The starting design is a 63-residue minibinder whose two helices lie across a helix and several strands of its target, an IrrE N-terminal-like domain-containing protein from Bacillota.

Target sequence: MITLTRYEKLLIEAEKQTVIVLELDLGTNKKCGKYISNKEKNIIIINSNMTEIDKYEVLAEELGHHHTTFGHITNQKDIRNKKLELIARKDSFKILVEPNDVVEAMRYGVTTIYEMAEYLNITIDTLLNILNEWKKQYGMGIFVGNYYLQLEPSFGIIRDFGGLFNYNNF

Starting binder sequence: DDDDDDDDIEKIAEKIFAAATPLIELRMKVAESMKNGNISEYEFKKKIKESQEKINEALNKII

Predicted complex (target, then binder):
């Protein structure tokens, strides 16, 4: 059975956003990519000498640059601004992982940070950075459908008992 | 200082556009077909891989 990886699905999503993704040998093994925009085309170049996991993270980061520069902006000087880099980096976290992805993994039986990173096709460091960013944004946890994804004091899920948070709607 | 000045990106982009424009335009048609639902995700994956290989070959002739 042929299934698409998270990277391959993100490639399709980028192309649907009219961003052409080119995997090119950049003459190095470094984890790198570049977003290039002109009047006619938006292109992301990704070093082909990377692992699937690295390609996924790089593609998400370059899509973050696309989103941060409001699409068809052709002035590339602002892309290298460190403030814009941080904004694009945080946007890439949203592209890589949604809270529901984590809840679904835990419901499936994923129980360790190592298993979670593997399930999500990202590095452990990136997962920890994402979880840390979620703690800053949401605090103790995140409501996801009928579940509460707990971030503090421990990482896990708690099933919403239906009536606990919607008692007055019954 | 100058290490972060990869302002050669515009030169690289110009080489890509010059060497691979017909292949990039074919790539855009594949993407449009996927967007419109005219090809499966599996077919898209195959066509993109083929496109990547042809573009890489074209660029290697310039570099």
């Amino acid at each position: 059975m042929i299934t698409l990886t998270r990277y391959e699905k993100l490639l399709i999503e980028a192309e649907k956003q009219t961003v052409i993704v080119l995997e090119l040998d950049l003459g190095t093994n470094k984890k790198c990519g570049k977003y290039i925009s002109n009047k006619e085309k938006n292109i992301i170049i990704i070093n082909s000498n990377m692992t699937e996991i690295d390609k996924y993270e790089v593609l998400a980061e370059e899509l973050g640059h696309h989103h941060t520069t409001f699409g068809h902006i052709t002035n590339q000087k602002d892309i290298r601004n460190k403030k814009l880099e941080l904004i694009a980096r945080k946007d890439s976290f949203k592209i890589l992982v949604e809270p529901n992805d984590v809840v679904e993994a835990m419901r499936y039986g994923v129980t360790t940070i190592y298993e979670m990173a593997e399930y999500l096709n990202i590095t452990i460091d990136t997962l920890l950075n994402i979880l840390n960013e979620w703690k800053k944004q949401y605090g103790m946890g995140i409501f996801v459908g009928n579940y509460y994804l707990q971030l503090e004091p421990s990482f896990g899920i708690i099933r919403d008992f239906g009536g606990l948070f919607n008692y007055n709607n019954f | 200082d100058d290490d972060d000045d990869d302002d050669d990106i515009e030169k690289i982009a110009e080489k890509i556009f010059a060497a691979a424009t017909p292949l990039i335009e074919l790539r855009m048609k594949v993407a449009e077909s996927m967007k419109n639902g005219n090809i499966s995700e599996y077919e898209f994956k195959k066509k993109i891989k083929e496109s990547q290989e042809k573009i890489n070959e074209a660029l290697n002739k310039i570099i």

Along the binder's first helix, Ile9, Ala13, Ile16 and Phe17 rest against the target's strands, and Arg27 reaches target Glu15. The second helix meets the target's helix through Glu41, Phe44 and Lys45, and a strand through Gln52 and Leu59. Every structure here, and every gain, loss or tie, is a computed estimate rather than a measurement. Each variant is built on and compared with the template, the best design so far.

## p.Arg27Val

In predicted binding, p.Arg27Val makes the binder inferior to the template. Arg27 forms a salt bridge with target Glu15, lies against target Ile20 and hydrogen-bonds to the backbone of target Val21. Short, nonpolar valine cannot supply those polar bonds, which may be why this variant cannot be placed reliably on the target.

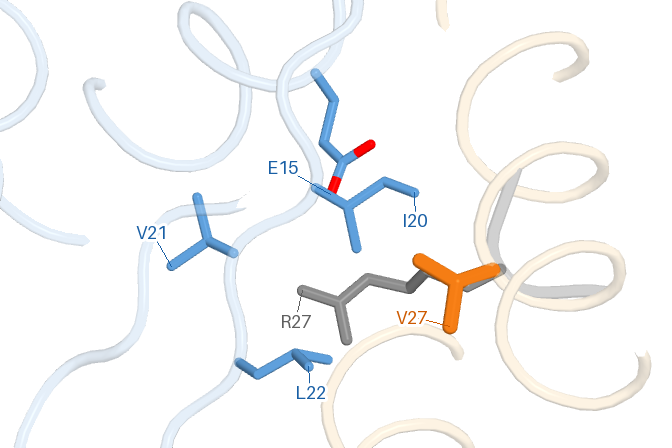
The p.Arg27Val site, with the old side chain in gray, the new one in orange and target Glu15, Ile20, Val21 and Leu22 in blue. These views use one predicted model apiece and draw its polar contacts as dashes; some don't hold up in repeat predictions, and the text doesn't count them.

## p.Asn56Gln

The p.Asn56Gln variant is predicted to bind better. On the second helix, Asn56 only grazes target Glu23 and Leu24. Glutamine settles against target Leu24 and Asp25, its extra carbon apparently giving it the reach to hydrogen-bond to the latter's backbone. This becomes the template.

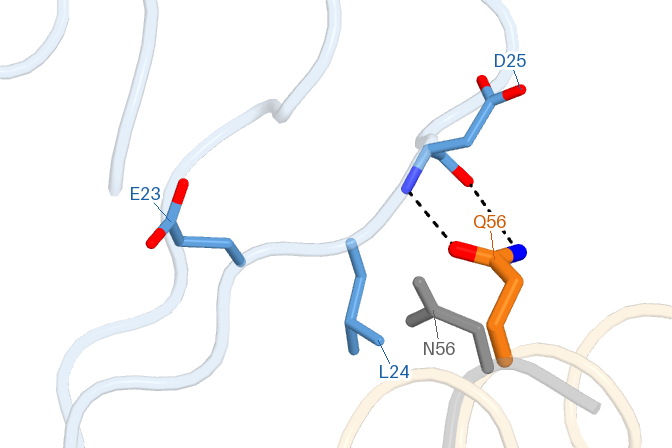
The p.Asn56Gln site beside target Glu23, Leu24 and Asp25.

## p.Asp1Val

Modelling says p.Asp1Val leaves the interface about as strong. Neither residue makes lasting contact from the tip of the binder's opening loop, so Asp1 stays.

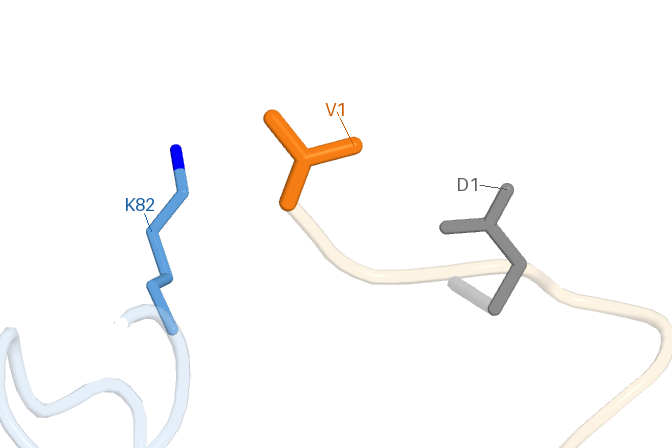
The p.Asp1Val site with target Lys82, the old binder overlaid on the new pose.

## p.Glu41His

For p.Glu41His, the estimate is essentially no change in affinity. Glu41, on the second helix, only brushes target Leu4 and Ile12 in this template, so little seems lost when histidine makes no steady contact. Glu41 is kept.

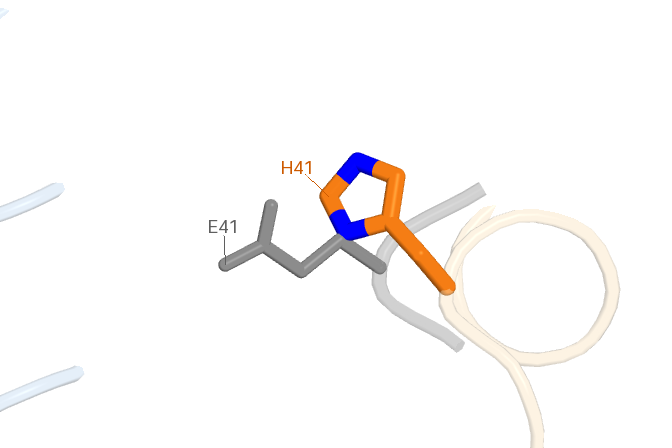
The p.Glu41His site, the old binder overlaid on the new pose, with no target residue near enough to draw.

## p.Phe17Gly/p.Arg27Met

Incorporating p.Phe17Gly/p.Arg27Met is expected to reduce affinity. Glycine gives up Phe17's packing against target Ile36 and Ile43. Methionine touches target Ile20 and Leu22 but lacks arginine's salt bridge and hydrogen bond, and the binder shifts position. Either substitution could be responsible, and both are dropped.

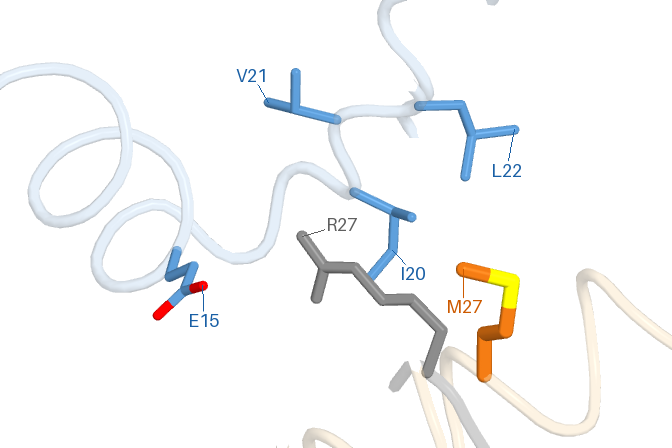
The p.Arg27Met site with target Glu15, Ile20, Val21 and Leu22.

## p.Met28Asp

With p.Met28Asp, computed binding falls below the template's. Met28, on the first helix, rests against target Ile20 and Lys41, which aspartate hardly reaches. A longer, nonpolar side chain seems more useful here than a negative charge near the lysine, and Met28 stays.

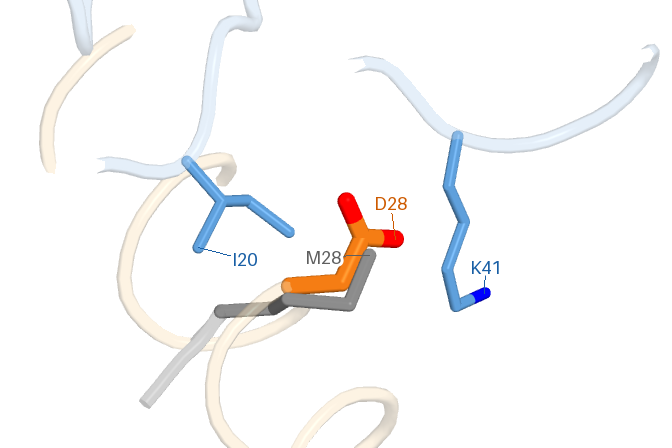
The p.Met28Asp site with target Ile20 and Lys41.

## p.Gln52Asn

The p.Gln52Asn variant is predicted to bind far better. The shorter amide still lies against target Glu23 but loses glutamine's hydrogen bond to that residue's backbone. Elsewhere, binder Asp6 gains contact with target Lys34, and binder Ile9 with target Ile45. These changes do not readily explain so large a gain. The variant becomes the template.

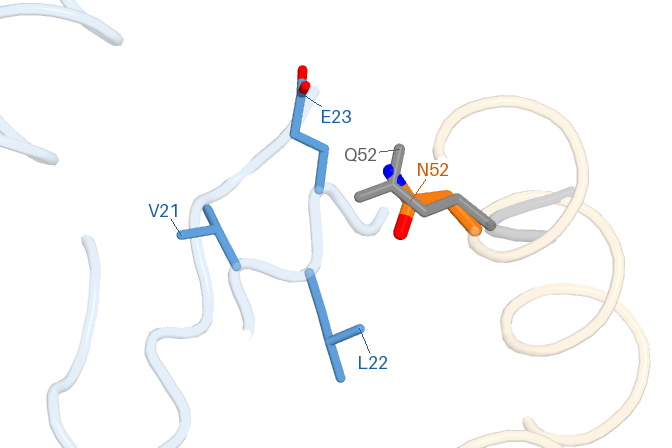
The p.Gln52Asn site along target Val21, Leu22 and Glu23.

## p.Asp5Ile/p.Ile16Thr

According to the model, p.Asp5Ile/p.Ile16Thr strengthens the interface. In the opening loop, position 5 trades a salt bridge with target Lys30 for nonpolar packing against target Cys32. Ile16 had rested on target Leu24, whereas threonine only skims target Leu22 and Leu24.

Farther away, binder Lys35 gains a hydrogen bond to target Thr18, binder Glu41 a salt bridge with target Lys16, and binder Ile48 contact with target Leu11, while some other packing is lost. Neither substitution can be credited alone, and both enter the template.

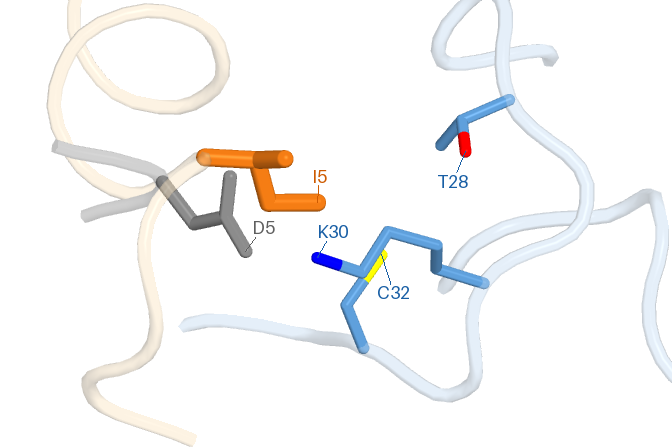
The p.Asp5Ile site with target Thr28, Lys30 and Cys32.

## p.Tyr42Arg/p.Ile48Ala

For p.Tyr42Arg/p.Ile48Ala, computed affinity is about unchanged. The second helix loses Tyr42's contact with target Ile2 and Ile48's with target Leu11. These may be dispensable, or new first-helix packing against target Ile36 and Ile43 may compensate. The template stands.

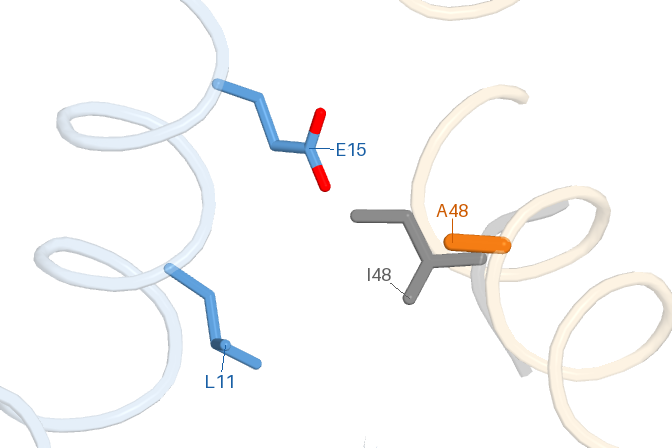
The p.Ile48Ala site with target Leu11 and Glu15.

## p.Ile9Gln

Introducing p.Ile9Gln is expected to reduce affinity sharply. Ile9 nestles against target Leu26, Cys32, Gly33 and Lys34, while glutamine keeps just a glancing contact with the lysine. Binder Ile12 also loses target Leu26. This largely nonpolar patch appears poorly suited to an amide, and Ile9 stays.

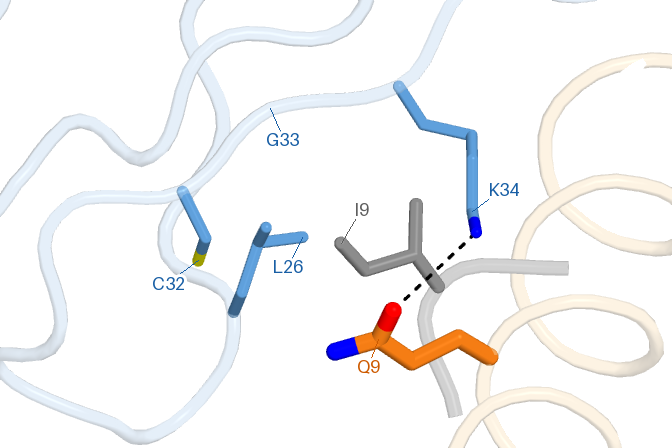
The p.Ile9Gln site with target Leu26, Cys32, Gly33 and Lys34.

## p.Lys35Glu

In modelled binding, p.Lys35Glu leaves the binder far behind the template. Lys35, late in the first helix, lies against target Lys16 and hydrogen-bonds to target Thr18. Glutamate swaps that bond for a salt bridge with target Lys16, while binder Met28, Met34 and Glu41 each lose some packing. The new charge pair may come at the expense of the surrounding fit. Lys35 is kept.

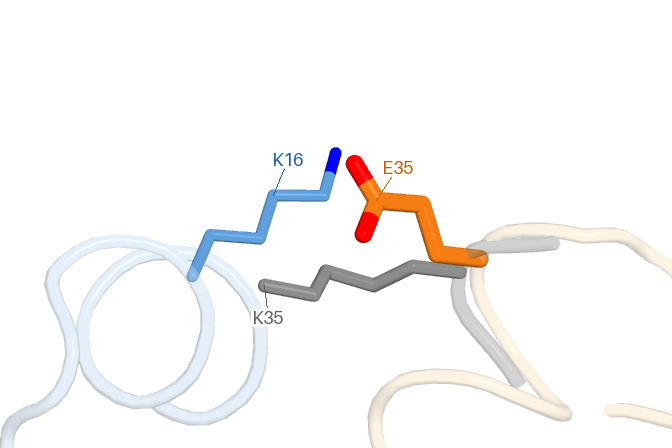
The p.Lys35Glu site with target Lys16, the old binder overlaid on the new pose.

## p.Met34Ala

The p.Met34Ala variant is predicted to bind about equally well. Met34 leans on target Ile12 and Lys16, and alanine scarcely reaches the latter. The bond from binder Lys35 to target Thr18 also disappears, suggesting that its loss alone does not explain the previous result. The template is unchanged.

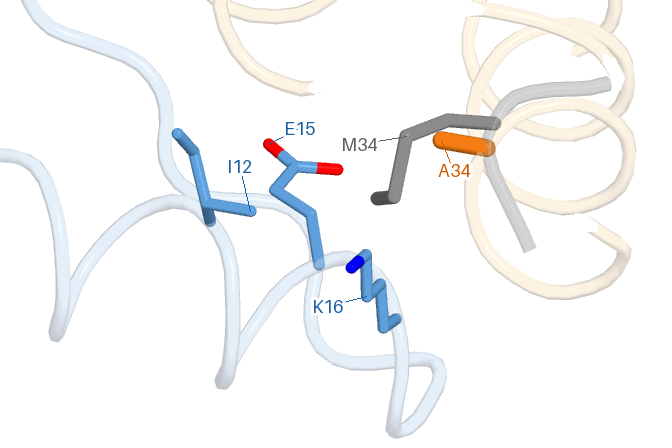
The p.Met34Ala site with target Ile12, Glu15 and Lys16.

## p.Ile12Ala/p.Arg27Ala

Modelling says p.Ile12Ala/p.Arg27Ala greatly weakens the interface. In the template, binder Ile12 covers target Leu26, and Arg27 engages target Glu15, Ile20 and Val21. With both cut back to alanine, no dependable bound arrangement emerges. This fits the earlier losses without Arg27, though position 12's share is unknown. Neither substitution is kept.

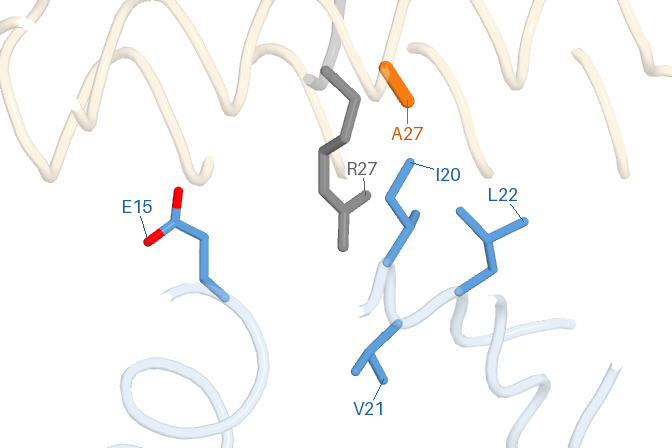
The p.Arg27Ala site with target Glu15, Ile20, Val21 and Leu22.

## p.Lys45Val

For p.Lys45Val, the prediction is no real change in affinity. Valine gives up the salt bridge with target Glu8 but packs against target Glu8 and Ile12. Binder Lys49 now pairs with that glutamate, plausibly covering the loss. The template keeps Lys45.

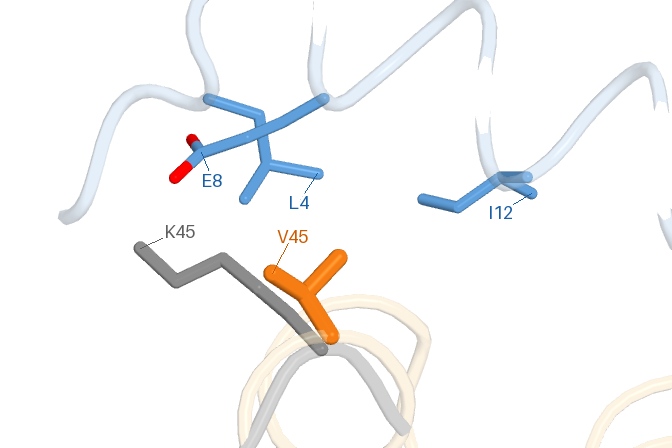
The p.Lys45Val site with target Leu4, Glu8 and Ile12.

## p.Glu10Asp

Incorporating p.Glu10Asp is not expected to alter affinity much. On the first helix, aspartate turns a faint contact with target Lys34 into a salt bridge, while binder Ile9 loses touch with target Cys32. Surface charge pairs compete with water, which may limit the benefit. Glu10 stays.

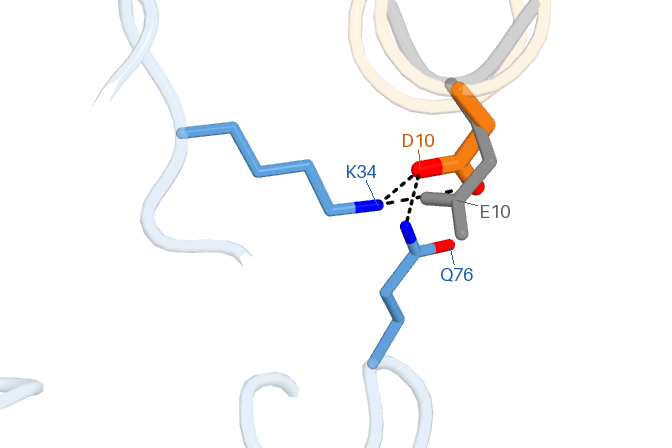
The p.Glu10Asp site with target Lys34 and Gln76.

## p.Lys49Arg

In predicted binding, p.Lys49Arg is on par with the template. Neither positive side chain holds a steady target contact from this second-helix position, and the substitution is not adopted.

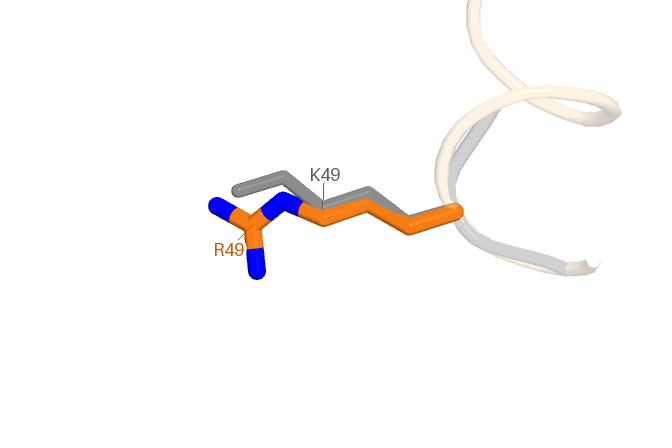
The p.Lys49Arg site, with no target residue near enough to draw.

## p.Glu41Trp

The p.Glu41Trp variant is computed to bind worse. Glu41 touches target Ile12 and pairs with target Lys16. Tryptophan spreads over target Leu4, Glu8 and Ile12 but forfeits the salt bridge, and binder Met34 and Lys35 lose contacts too. Histidine was tolerated in an earlier template without that bridge, so either the lost pairing or the added bulk could be the cause. Glu41 remains.

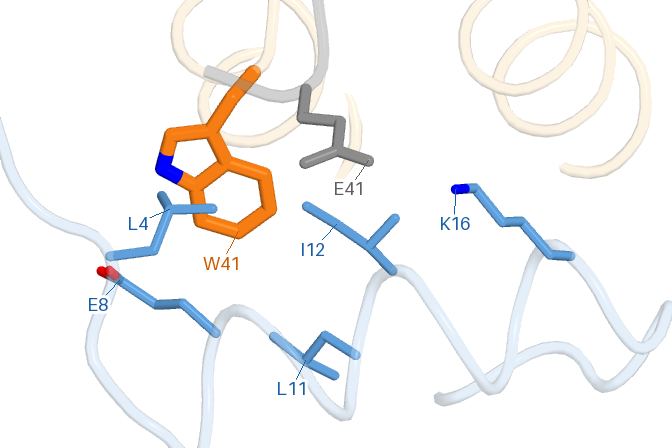
The p.Glu41Trp site with target Leu4, Glu8, Leu11, Ile12 and Lys16.

## p.Ile24Tyr

In the model, p.Ile24Tyr weakens the interface severely. Ile24, on the first helix, rests against target Lys41, and tyrosine adds contact with target Ile20. However, binder Lys35, Glu41 and Ile48 lose interactions with target Thr18, Lys16 and Leu11, respectively. The larger ring may unsettle the binder's overall seating, despite some new packing on the strands. Ile24 stays.

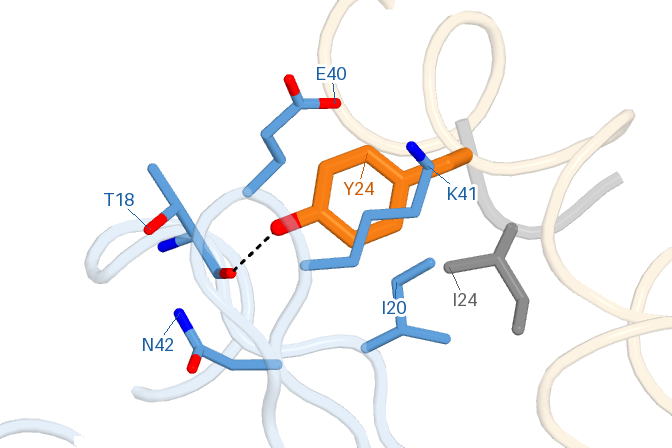
The p.Ile24Tyr site with target Thr18, Ile20, Glu40, Lys41 and Asn42, the old binder overlaid on the new pose.

## p.Glu10Asp/p.Glu25Asp

For p.Glu10Asp/p.Glu25Asp, estimated affinity holds about level. These first-helix glutamates only graze target Lys34 and Lys41, respectively, and the aspartates form salt bridges with them. Again, added charge pairs seem to buy little, and the template stands.

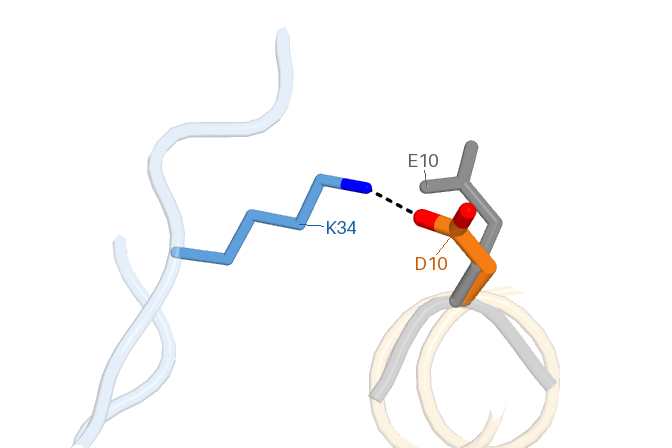
The p.Glu10Asp site with target Lys34.

## What this target wants

The best design carries p.Asp5Ile/p.Ile16Thr/p.Gln52Asn/p.Asn56Gln and is predicted to bind far better than the start, with a confidently modelled interface.

Final binder sequence: DDDDIDDDIEKIAEKTFAAATPLIELRMKVAESMKNGNISEYEFKKKIKESNEKIQEALNKII

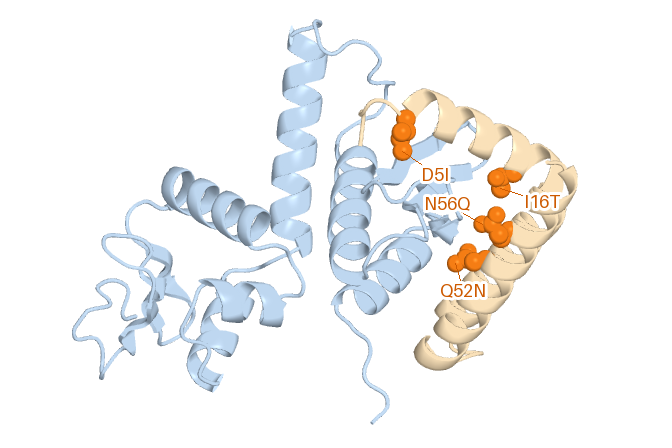
The final complex, with the target in pale blue, the binder in pale orange and the side chains that differ from the start as orange spheres.

On the binder's first helix, the predictions favor nonpolar side chains: isoleucine at 9 for the patch around target Leu26 and Cys32, isoleucine at 24 against target Lys41, and methionine at 28 reaching target Ile20. They also favor arginine at 27, linking target Glu15 and the backbone of target Val21, and lysine at 35 beside target Lys16 and Thr18.

On the second helix, they favor amides of particular lengths, with asparagine at 52 against target Glu23 and glutamine at 56 reaching the backbone of target Asp25. Binder Ile5 and Thr16 are supported only as a pair, while positions 1, 10, 25, 34, 42, 45, 48 and 49 tolerate the substitutions tried.

The predictions argue against replacing Arg27, placing polar groups at 9 or 28, reversing the charge at 35, or introducing tyrosine at 24 or tryptophan at 41. An extra salt bridge or a broader contact is not enough in these models, particularly when the surrounding fit suffers.